Scientist: The surface this minibinder covers is mostly helical, with a few adjoining loops, and belongs to an AraC-like DNA-binding protein from Murimonas intestini.

The target sequence is: MNKIVKDILEYIEDNLDEELSLDRIAGKLCYTKYHINRLFSQETGTSIYKYIQTRRLSEAARKLSETDMPIVDIAYEAHYGSQQAFTQAFGSVYMCSPMAYRKMHAGCAVQIIERFGRLERAGGSSGFTGCMRGGMAA

The starting binder is: SPFAVAIQRRIQLPLPRPLFRRALRFLTAAAEQGGGSPALRRERRRISRELPARAEAFRRALRAA

Predicted starting complex, target first:
């Protein structure tokens, strides 16, 4: 794996709750924007922007299943300017509204953790199929 | 690449942050070293042992709520 891509992945995870931008990542890690975006896409199969967006949405999904936090507060913690924008983005990944996700997945975090453990033991890169009926990603 | 497939499948998983961070470290280390080192195998085994314990803790938290 390219060290630059590893550094970007670790930086994003360490700073997920803070403001993130291509400029900030490039500046903090002392890399050029063109270089890091191309390398990141080549090794991860996704853009830096899309990676951040999806990571924030998966954190939001965790909060939906594990907590009683109001959906509007989850949306703002995920760095959306409105609950409407959050709902649209969430639906593009999970194929359901945040409210529907909460109602259907209160117990699914346990199954996701269990399936994650199976993937790690198998050493495989097998896809996550989850316990979600309507939230399966295409 | 095997890393690209593995990471794309995991970023959508609503995992606790510490668990995702450990998985991320495992995947990046495996991609750097080809996944076969004794240190990587020990780390994989450690992660696998923790996942069942976190599942049980999560179930208890749901029942208490």
């Amino acid at each position: 794996m390219n060290k630059i891509v590893k550094d970007i992945l670790e930086y994003i995870e360490d700073n997920l709750d803070e403001e993130l931008s291509l400029d900030r990542i490039a500046g903090k890690l002392c890399y050029t924007k063109y270089h890091i975006n191309r390398l990141f896409s080549q090794e991860t199969g996704t853009s830096i922007y899309k990676y951040i967006q999806t990571r924030r949405l998966s954190e939001a999904a965790r909060k939906l299943s594990e907590t009683d936090m109001p959906i509007v507060d989850i949306a703002y913690e995920a760095h959306y300017g409105s609950q409407q924008a959050f709902t649209q983005a969430f639906g593009s990944v999970y194929m359901c509204s945040p409210m529907a996700y909460r109602k259907m997945h209160a117990g699914c975090a346990v199954q996701i953790i269990e399936r994650f453990g199976r993937l790690e033991r198998a050493g495989g890169s097998s896809g996550f199929t989850g316990c979600m009926r309507g939230g399966m990603a295409a | 690449s095997p890393f690209a497939v593995a990471i794309q499948r995991r970023i959508q998983l609503p995992l606790p942050r510490p668990l995702f961070r450990r998985a991320l470290r495992f995947l990046t280390a495996a991609a750097e070293q080809g996944g076969g080192s004794p240190a990587l195998r020990r780390e994989r085994r450690r992660i696998s042992r923790e996942l069942p314990a976190r599942a049980e803790a999560f179930r208890r938290a749901l029942r208490a709520a």

How do the two meet?

Colleague: Every structure and outcome here is a computed prediction, with no experiment behind it. The binder's first helix lies against target T44, Y51 and T54, while its second runs past target M1, K6, L9 and the acidic E13, D14 and D17.

Scientist: In the first round, were the binder to carry T28I and L51Y, how would it fare against the starting design?

Colleague: Likely better, so it becomes the running best. In the second helix, I28 keeps threonine's contacts with target M1 and K6 and adds L9, plausibly because a larger nonpolar side chain suits that patch. Binder loop position 51 loses its contact with target F116. As the binder resettles, its I7 reaches target Y51 and its A31 loses a backbone hydrogen bond to target M1. This round alone cannot divide the credit.

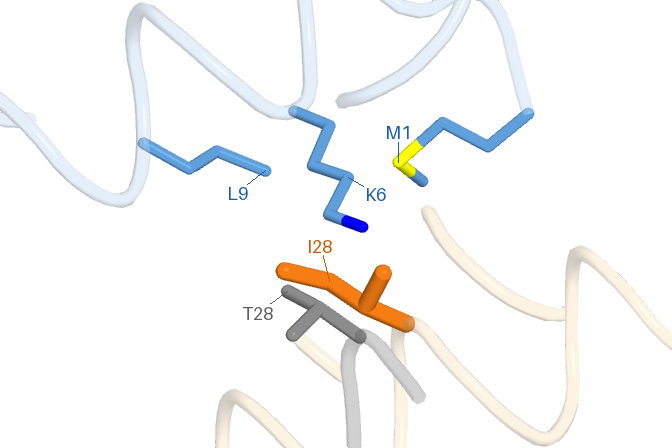
T28I is shown beside target M1, K6 and L9, with the old side chain gray, the new one orange and target residues blue. Dashes in these pictures mark polar contacts in a single prediction; the text follows the consensus of the predictions, so the two can differ.

Scientist: Should the variant with I28K and S48D bind better or worse than the running best?

Colleague: Far worse, by prediction, and it cannot be placed reliably on the target. Lysine puts a charge where I28 lies against target M1, K6 and L9, which could spoil the packing and repel that K6. Binder S48, in the third helix, has no lasting contact to lose, but aspartate there may share the blame.

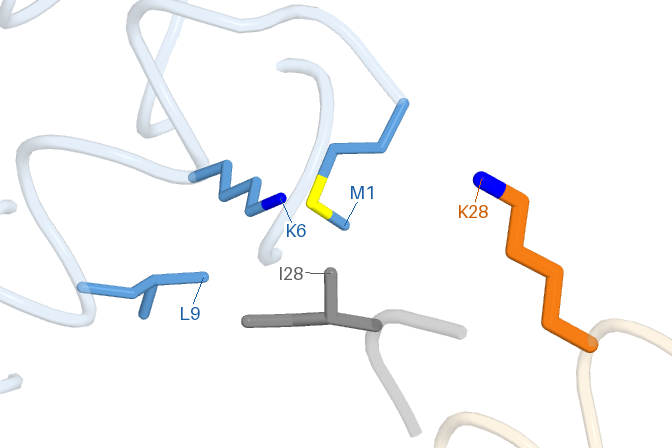
I28K is overlaid on the earlier pose, beside target M1, K6 and L9.

Scientist: Assess whether Y51L, restoring the original leucine, is likely to gain or lose affinity.

Colleague: Likely neither, so the running best keeps tyrosine. That tyrosine has no stable partner, and leucine only grazes target I113 and G117 in an altered pose. Since this variant differs from the start only by T28I, that substitution appears to account for the first round's gain.

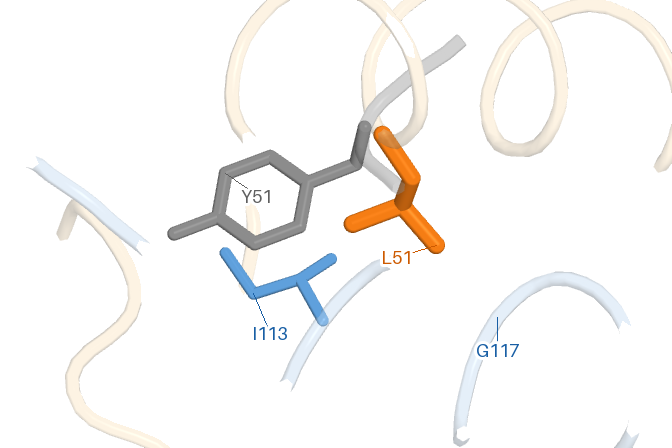
Y51L appears near target I113 and G117, with the old binder overlaid on the new pose.

Scientist: Tell me plainly whether Q12E with A23P helps or harms binding.

Colleague: The pair is predicted to harm it greatly, leaving no dependable pose. Binder Q12 ordinarily rests on target V93 and hydrogen-bonds through its backbone to target Y94, while binder A23 just brushes target L119. Proline probably disrupts the second helix, and glutamate may sit poorly beside a nonpolar patch, but the effects cannot be separated.

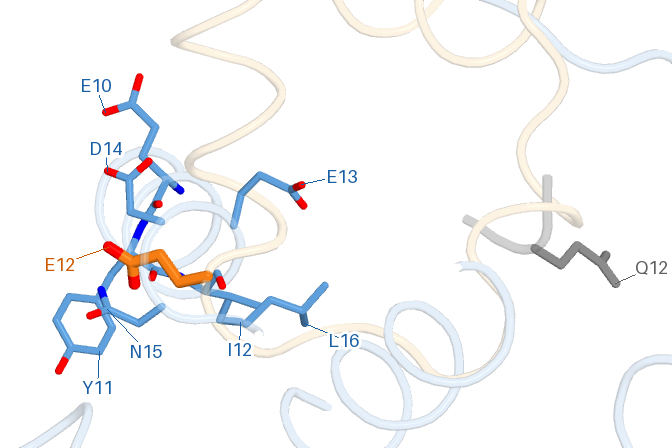
Q12E is overlaid on the earlier pose, with target E10 through L16 drawn.

Scientist: How would a binder carrying L62W fare relative to the running best?

Colleague: Likely on par, and it is not kept. Leucine in the fourth helix makes no consistent contact, whereas the larger tryptophan meets target H105 as the binder moves. An added contact need not improve predicted binding.

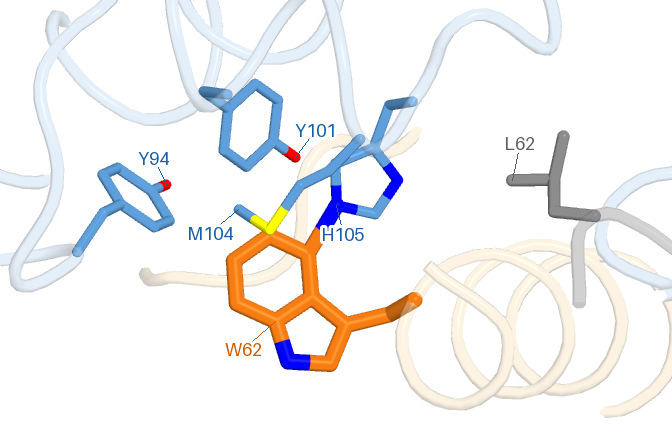
L62W is shown with target Y94, Y101, M104 and H105.

Scientist: For deciding what to keep, should R17K with R54M bind better or worse than the running best?

Colleague: It should bind far worse, and its placement becomes uncertain. Binder R17, in the second helix, forms salt bridges with target E13 and D17, hydrogen-bonds to the E13 backbone and lies against target L16 and E59, though near the target's positive R55. Binder R54, in a loop, has no regular partner. Lysine keeps the charge with a different geometry, and methionine removes a charge, but the contacts do not establish why the pair costs so much.

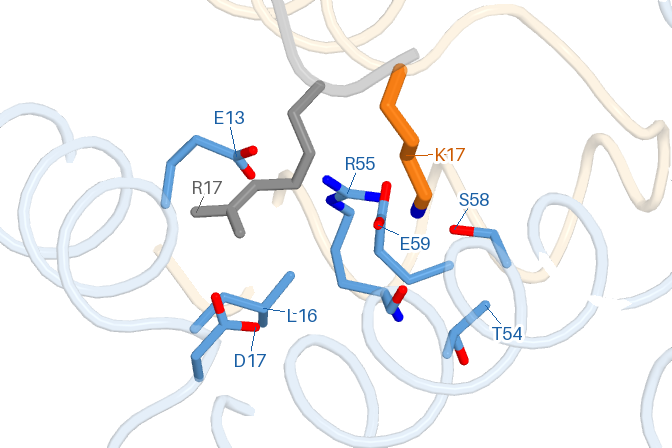
R17K is overlaid on the earlier pose, among target E13, L16, D17, R55 and E59.

Scientist: Is a variant with R9L and R10L likely to gain or lose affinity?

Colleague: Likely to gain, and both substitutions join the running best. In the first helix, R9 skims target R121 and A122, and R10 forms a salt bridge with target E120; neither leucine holds a steady contact. In the adjusted pose, binder R21 gains packing and a hydrogen bond to the backbone of target E13, while binder Q8 loses its bond to target G45 and I11 leaves target R55. Removing adjacent positive charges might steady the helix, though that is only an inference.

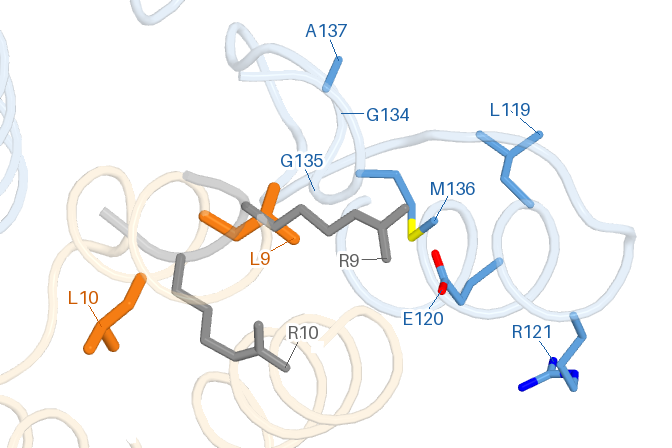
R9L and R10L are shown with target L119 through R121 and G134 through A137.

Scientist: Plainly, do F3Y and I11Y together help or harm?

Colleague: They harm predicted binding severely. Both sit in the first helix. Binder F3 rests on target M1, a contact tyrosine loses as the pose changes. Binder Y11 retains isoleucine's contacts with target Y51, T54 and S58, and even adds target T46. Bulkier, more polar side chains may fit this face poorly, but either substitution could be responsible.

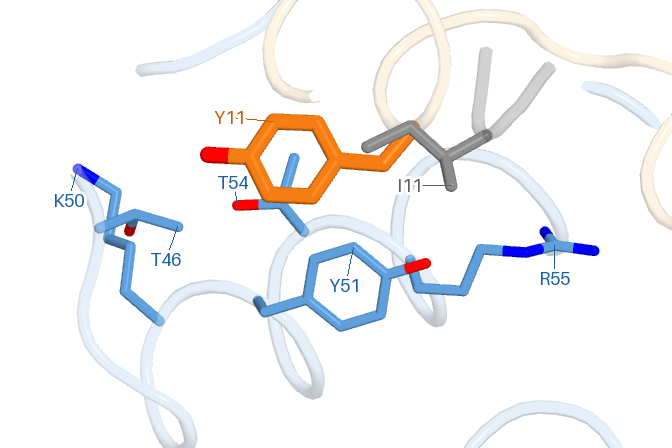
I11Y is shown among target T46, K50, Y51, T54 and R55.

Scientist: Were the binder to carry A57R, how would it compare with the running best?

Colleague: Probably about level, so alanine stays. It has no firm contact from its place in the fourth helix, while the longer arginine reaches target C108 in a shifted pose, with no evident benefit.

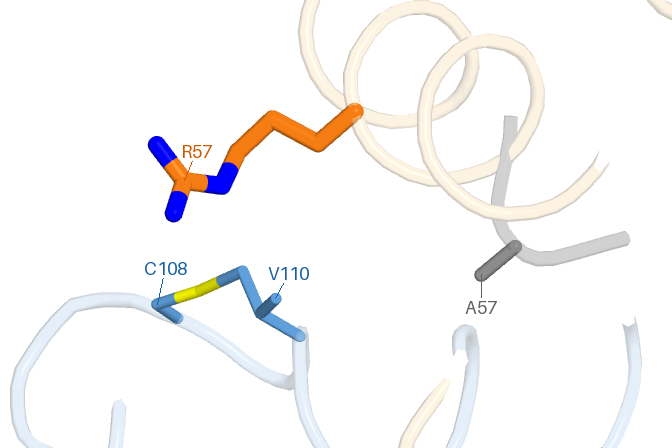
A57R appears near target C108 and V110, with the old binder overlaid on the new pose.

Scientist: May I ask whether the S1I variant should bind better or worse than the running best?

Colleague: It should bind worse. Serine at the binder's tip lightly touches target E43. Isoleucine instead meets target G124 and makes a backbone hydrogen bond with target G123. The binder moves, bringing its Q8 to target T46 and its L13 to target I112, while its R17 loses the bond to the target's E13 backbone. These exchanges do not clearly explain the decline.

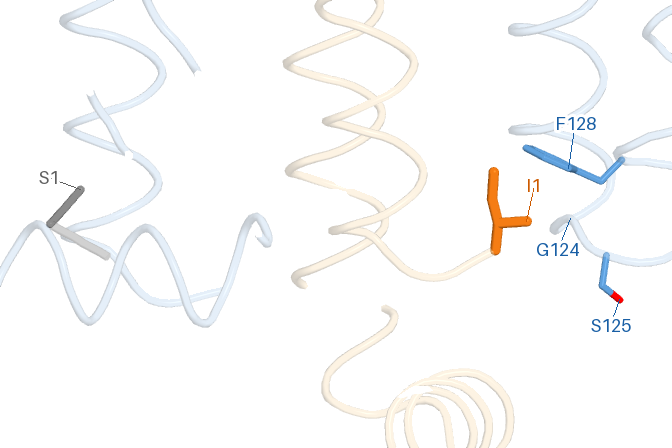
S1I is shown with target G124, S125 and F128.

Scientist: Assess whether S1W with A53M is likely to gain or lose affinity.

Colleague: Likely to lose it. The pose changes and serine's slight contact with target E43 disappears, with tryptophan finding no lasting partner. Binder loop position 53 has none before or after. Exposed nonpolar bulk may be a liability, but the contacts say little.

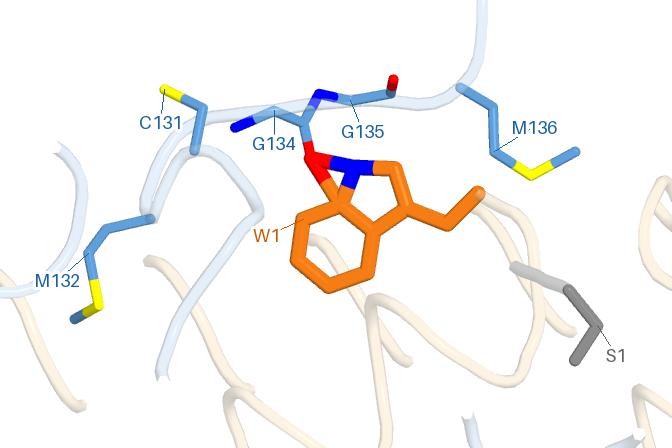
S1W is shown with target C131, M132 and G134 through M136.

Scientist: Y51L comes up again, now alongside R9L and R10L. Does it help or harm?

Colleague: It is predicted to help, and leucine enters the running best. The binder repositions, but neither side chain engages the target consistently, so direct contacts do not explain the gain. A substitution that is neutral in one background can matter in another.

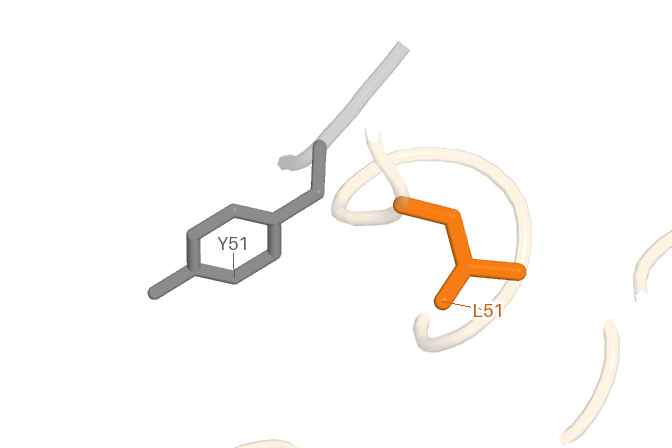
Y51L is shown with no target residue close enough to draw.

Scientist: How would the binder fare with R54S and A57E?

Colleague: Likely on par with the running best, which stands. By now binder R54 touches target M136 and binder A57 touches target A138, and both contacts vanish. In the new pose, binder Q8 and I11 gain packing against target G45 and R55 respectively, while binder R21 loses its bond to the target's E13 backbone. The contacts with the target's tail seem dispensable.

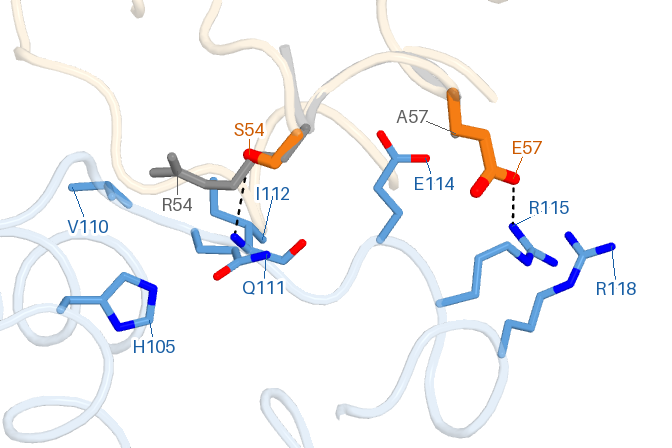
R54S and A57E are shown with target H105, V110, I112, E114, R115 and R118.

Scientist: Should L15I with L24P bind more or less tightly than the running best?

Colleague: Far less tightly, according to the prediction, and no trustworthy pose emerges. Binder L15, in a loop, only brushes target E59 and R62, whereas binder L24 sits against target L9. Proline lacks the backbone hydrogen a helix needs, so distortion of the second helix is a reasonable guess, although L15I is not cleared.

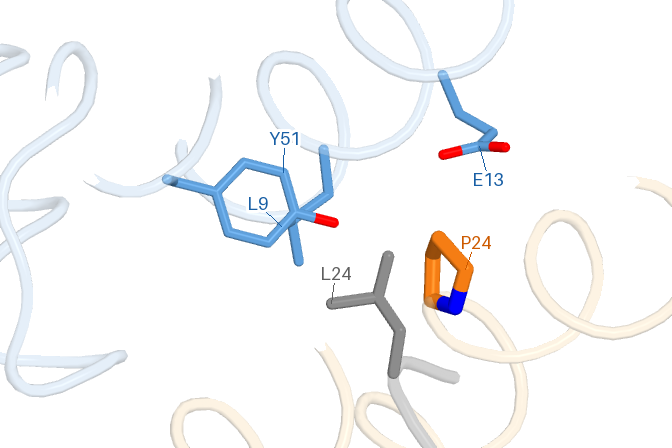
L24P is shown beside target L9, E13 and Y51.

Scientist: Is affinity likely to rise or fall with Q12N and P14T?

Colleague: Likely to fall. Binder position 12 loses its backbone hydrogen bond to target Y94, with asparagine only grazing target T54, V93 and Y94. In the following loop, proline covers target A61 and R62, but threonine keeps only A61. Binder F3 and I7 also leave target T44, and I11 loses its bond to target S58, despite new packing elsewhere by binder F3, I11 and L24. Perhaps the original pair helps seat the first helix.

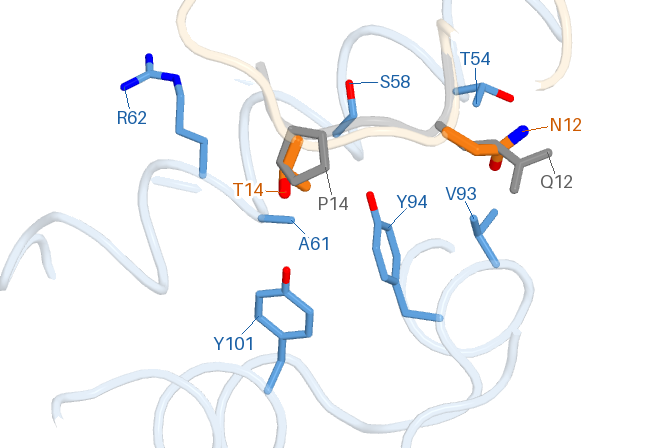
Q12N and P14T are shown with target T54, S58, A61, R62, V93 and Y94.

Scientist: Tell me plainly whether R17S helps or harms.

Colleague: Neither, really, as modelled, so arginine stays. Serine gives up all its steady contacts, including the salt bridges to target E13 and D17, and binder R21 loses its bond to the target's E13 backbone. Relief from repulsion by target R55 may compensate, as may new packing of binder Q8 on target G45 and I11 on target R55. Lost arginine contacts alone therefore seem unlikely to explain the R17K and R54M round.

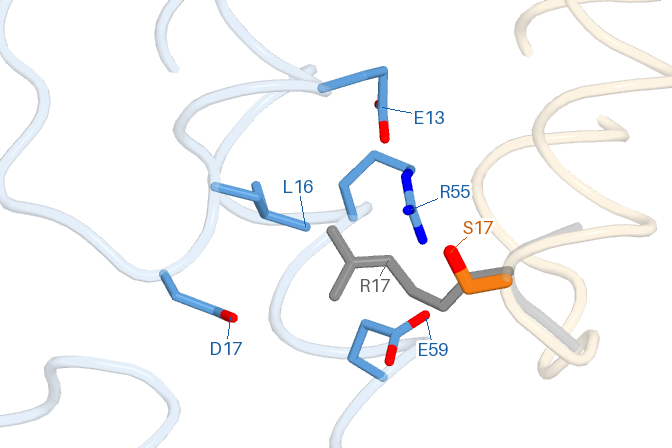
R17S is shown among target E13, L16, D17, R55 and E59.

Scientist: Which design is best overall?

Colleague: The one carrying R9L, R10L and T28I, with position 51 back to leucine. It is predicted to bind far better than the start, with a confidently modelled interface.

Its sequence is: SPFAVAIQLLIQLPLPRPLFRRALRFLIAAAEQGGGSPALRRERRRISRELPARAEAFRRALRAA

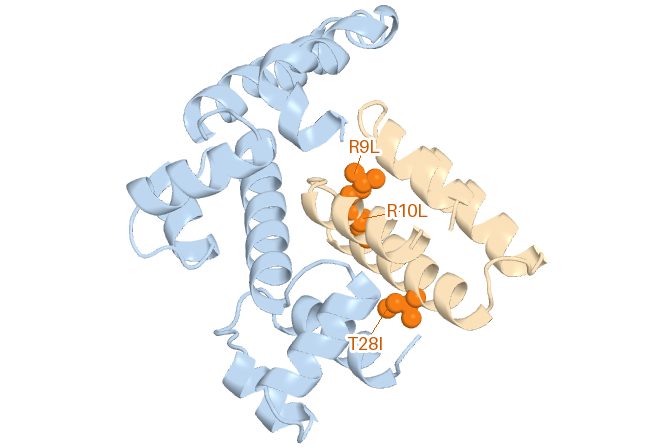
The final complex shows the target in pale blue and the binder in pale orange, with side chains that differ from the start as orange spheres.

Scientist: What does this target want from a binder?

Colleague: The predictions favor nonpolar faces on the first two helices. On the first, binder F3, A4, I7 and I11 cover target T44, Y51 and T54, supported by hydrogen bonds from binder Q8 and the backbone at 11 and 12. Binder P14 then rests on target A61 and R62. Leucines at binder 9 and 10 are favored as a pair over arginines, and alongside them so is leucine at 51.

On the second helix, binder F20 lies against target E13 and R55, and binder L24 and I28 against target L9, with isoleucine at 28 the best supported choice. Binder R21 and E32 offer opposite charges to target D14 and K6, while the salt bridges of binder R17 appear replaceable.

The predictions disfavor bulky nonpolar residues at binder position 1. From paired substitutions only, they also caution against proline in the second helix, lysine at 28, tyrosines at 3 and 11, changes to Q12 and P14, and R17K with R54M. Extra contacts from the fourth helix bring no expected gain.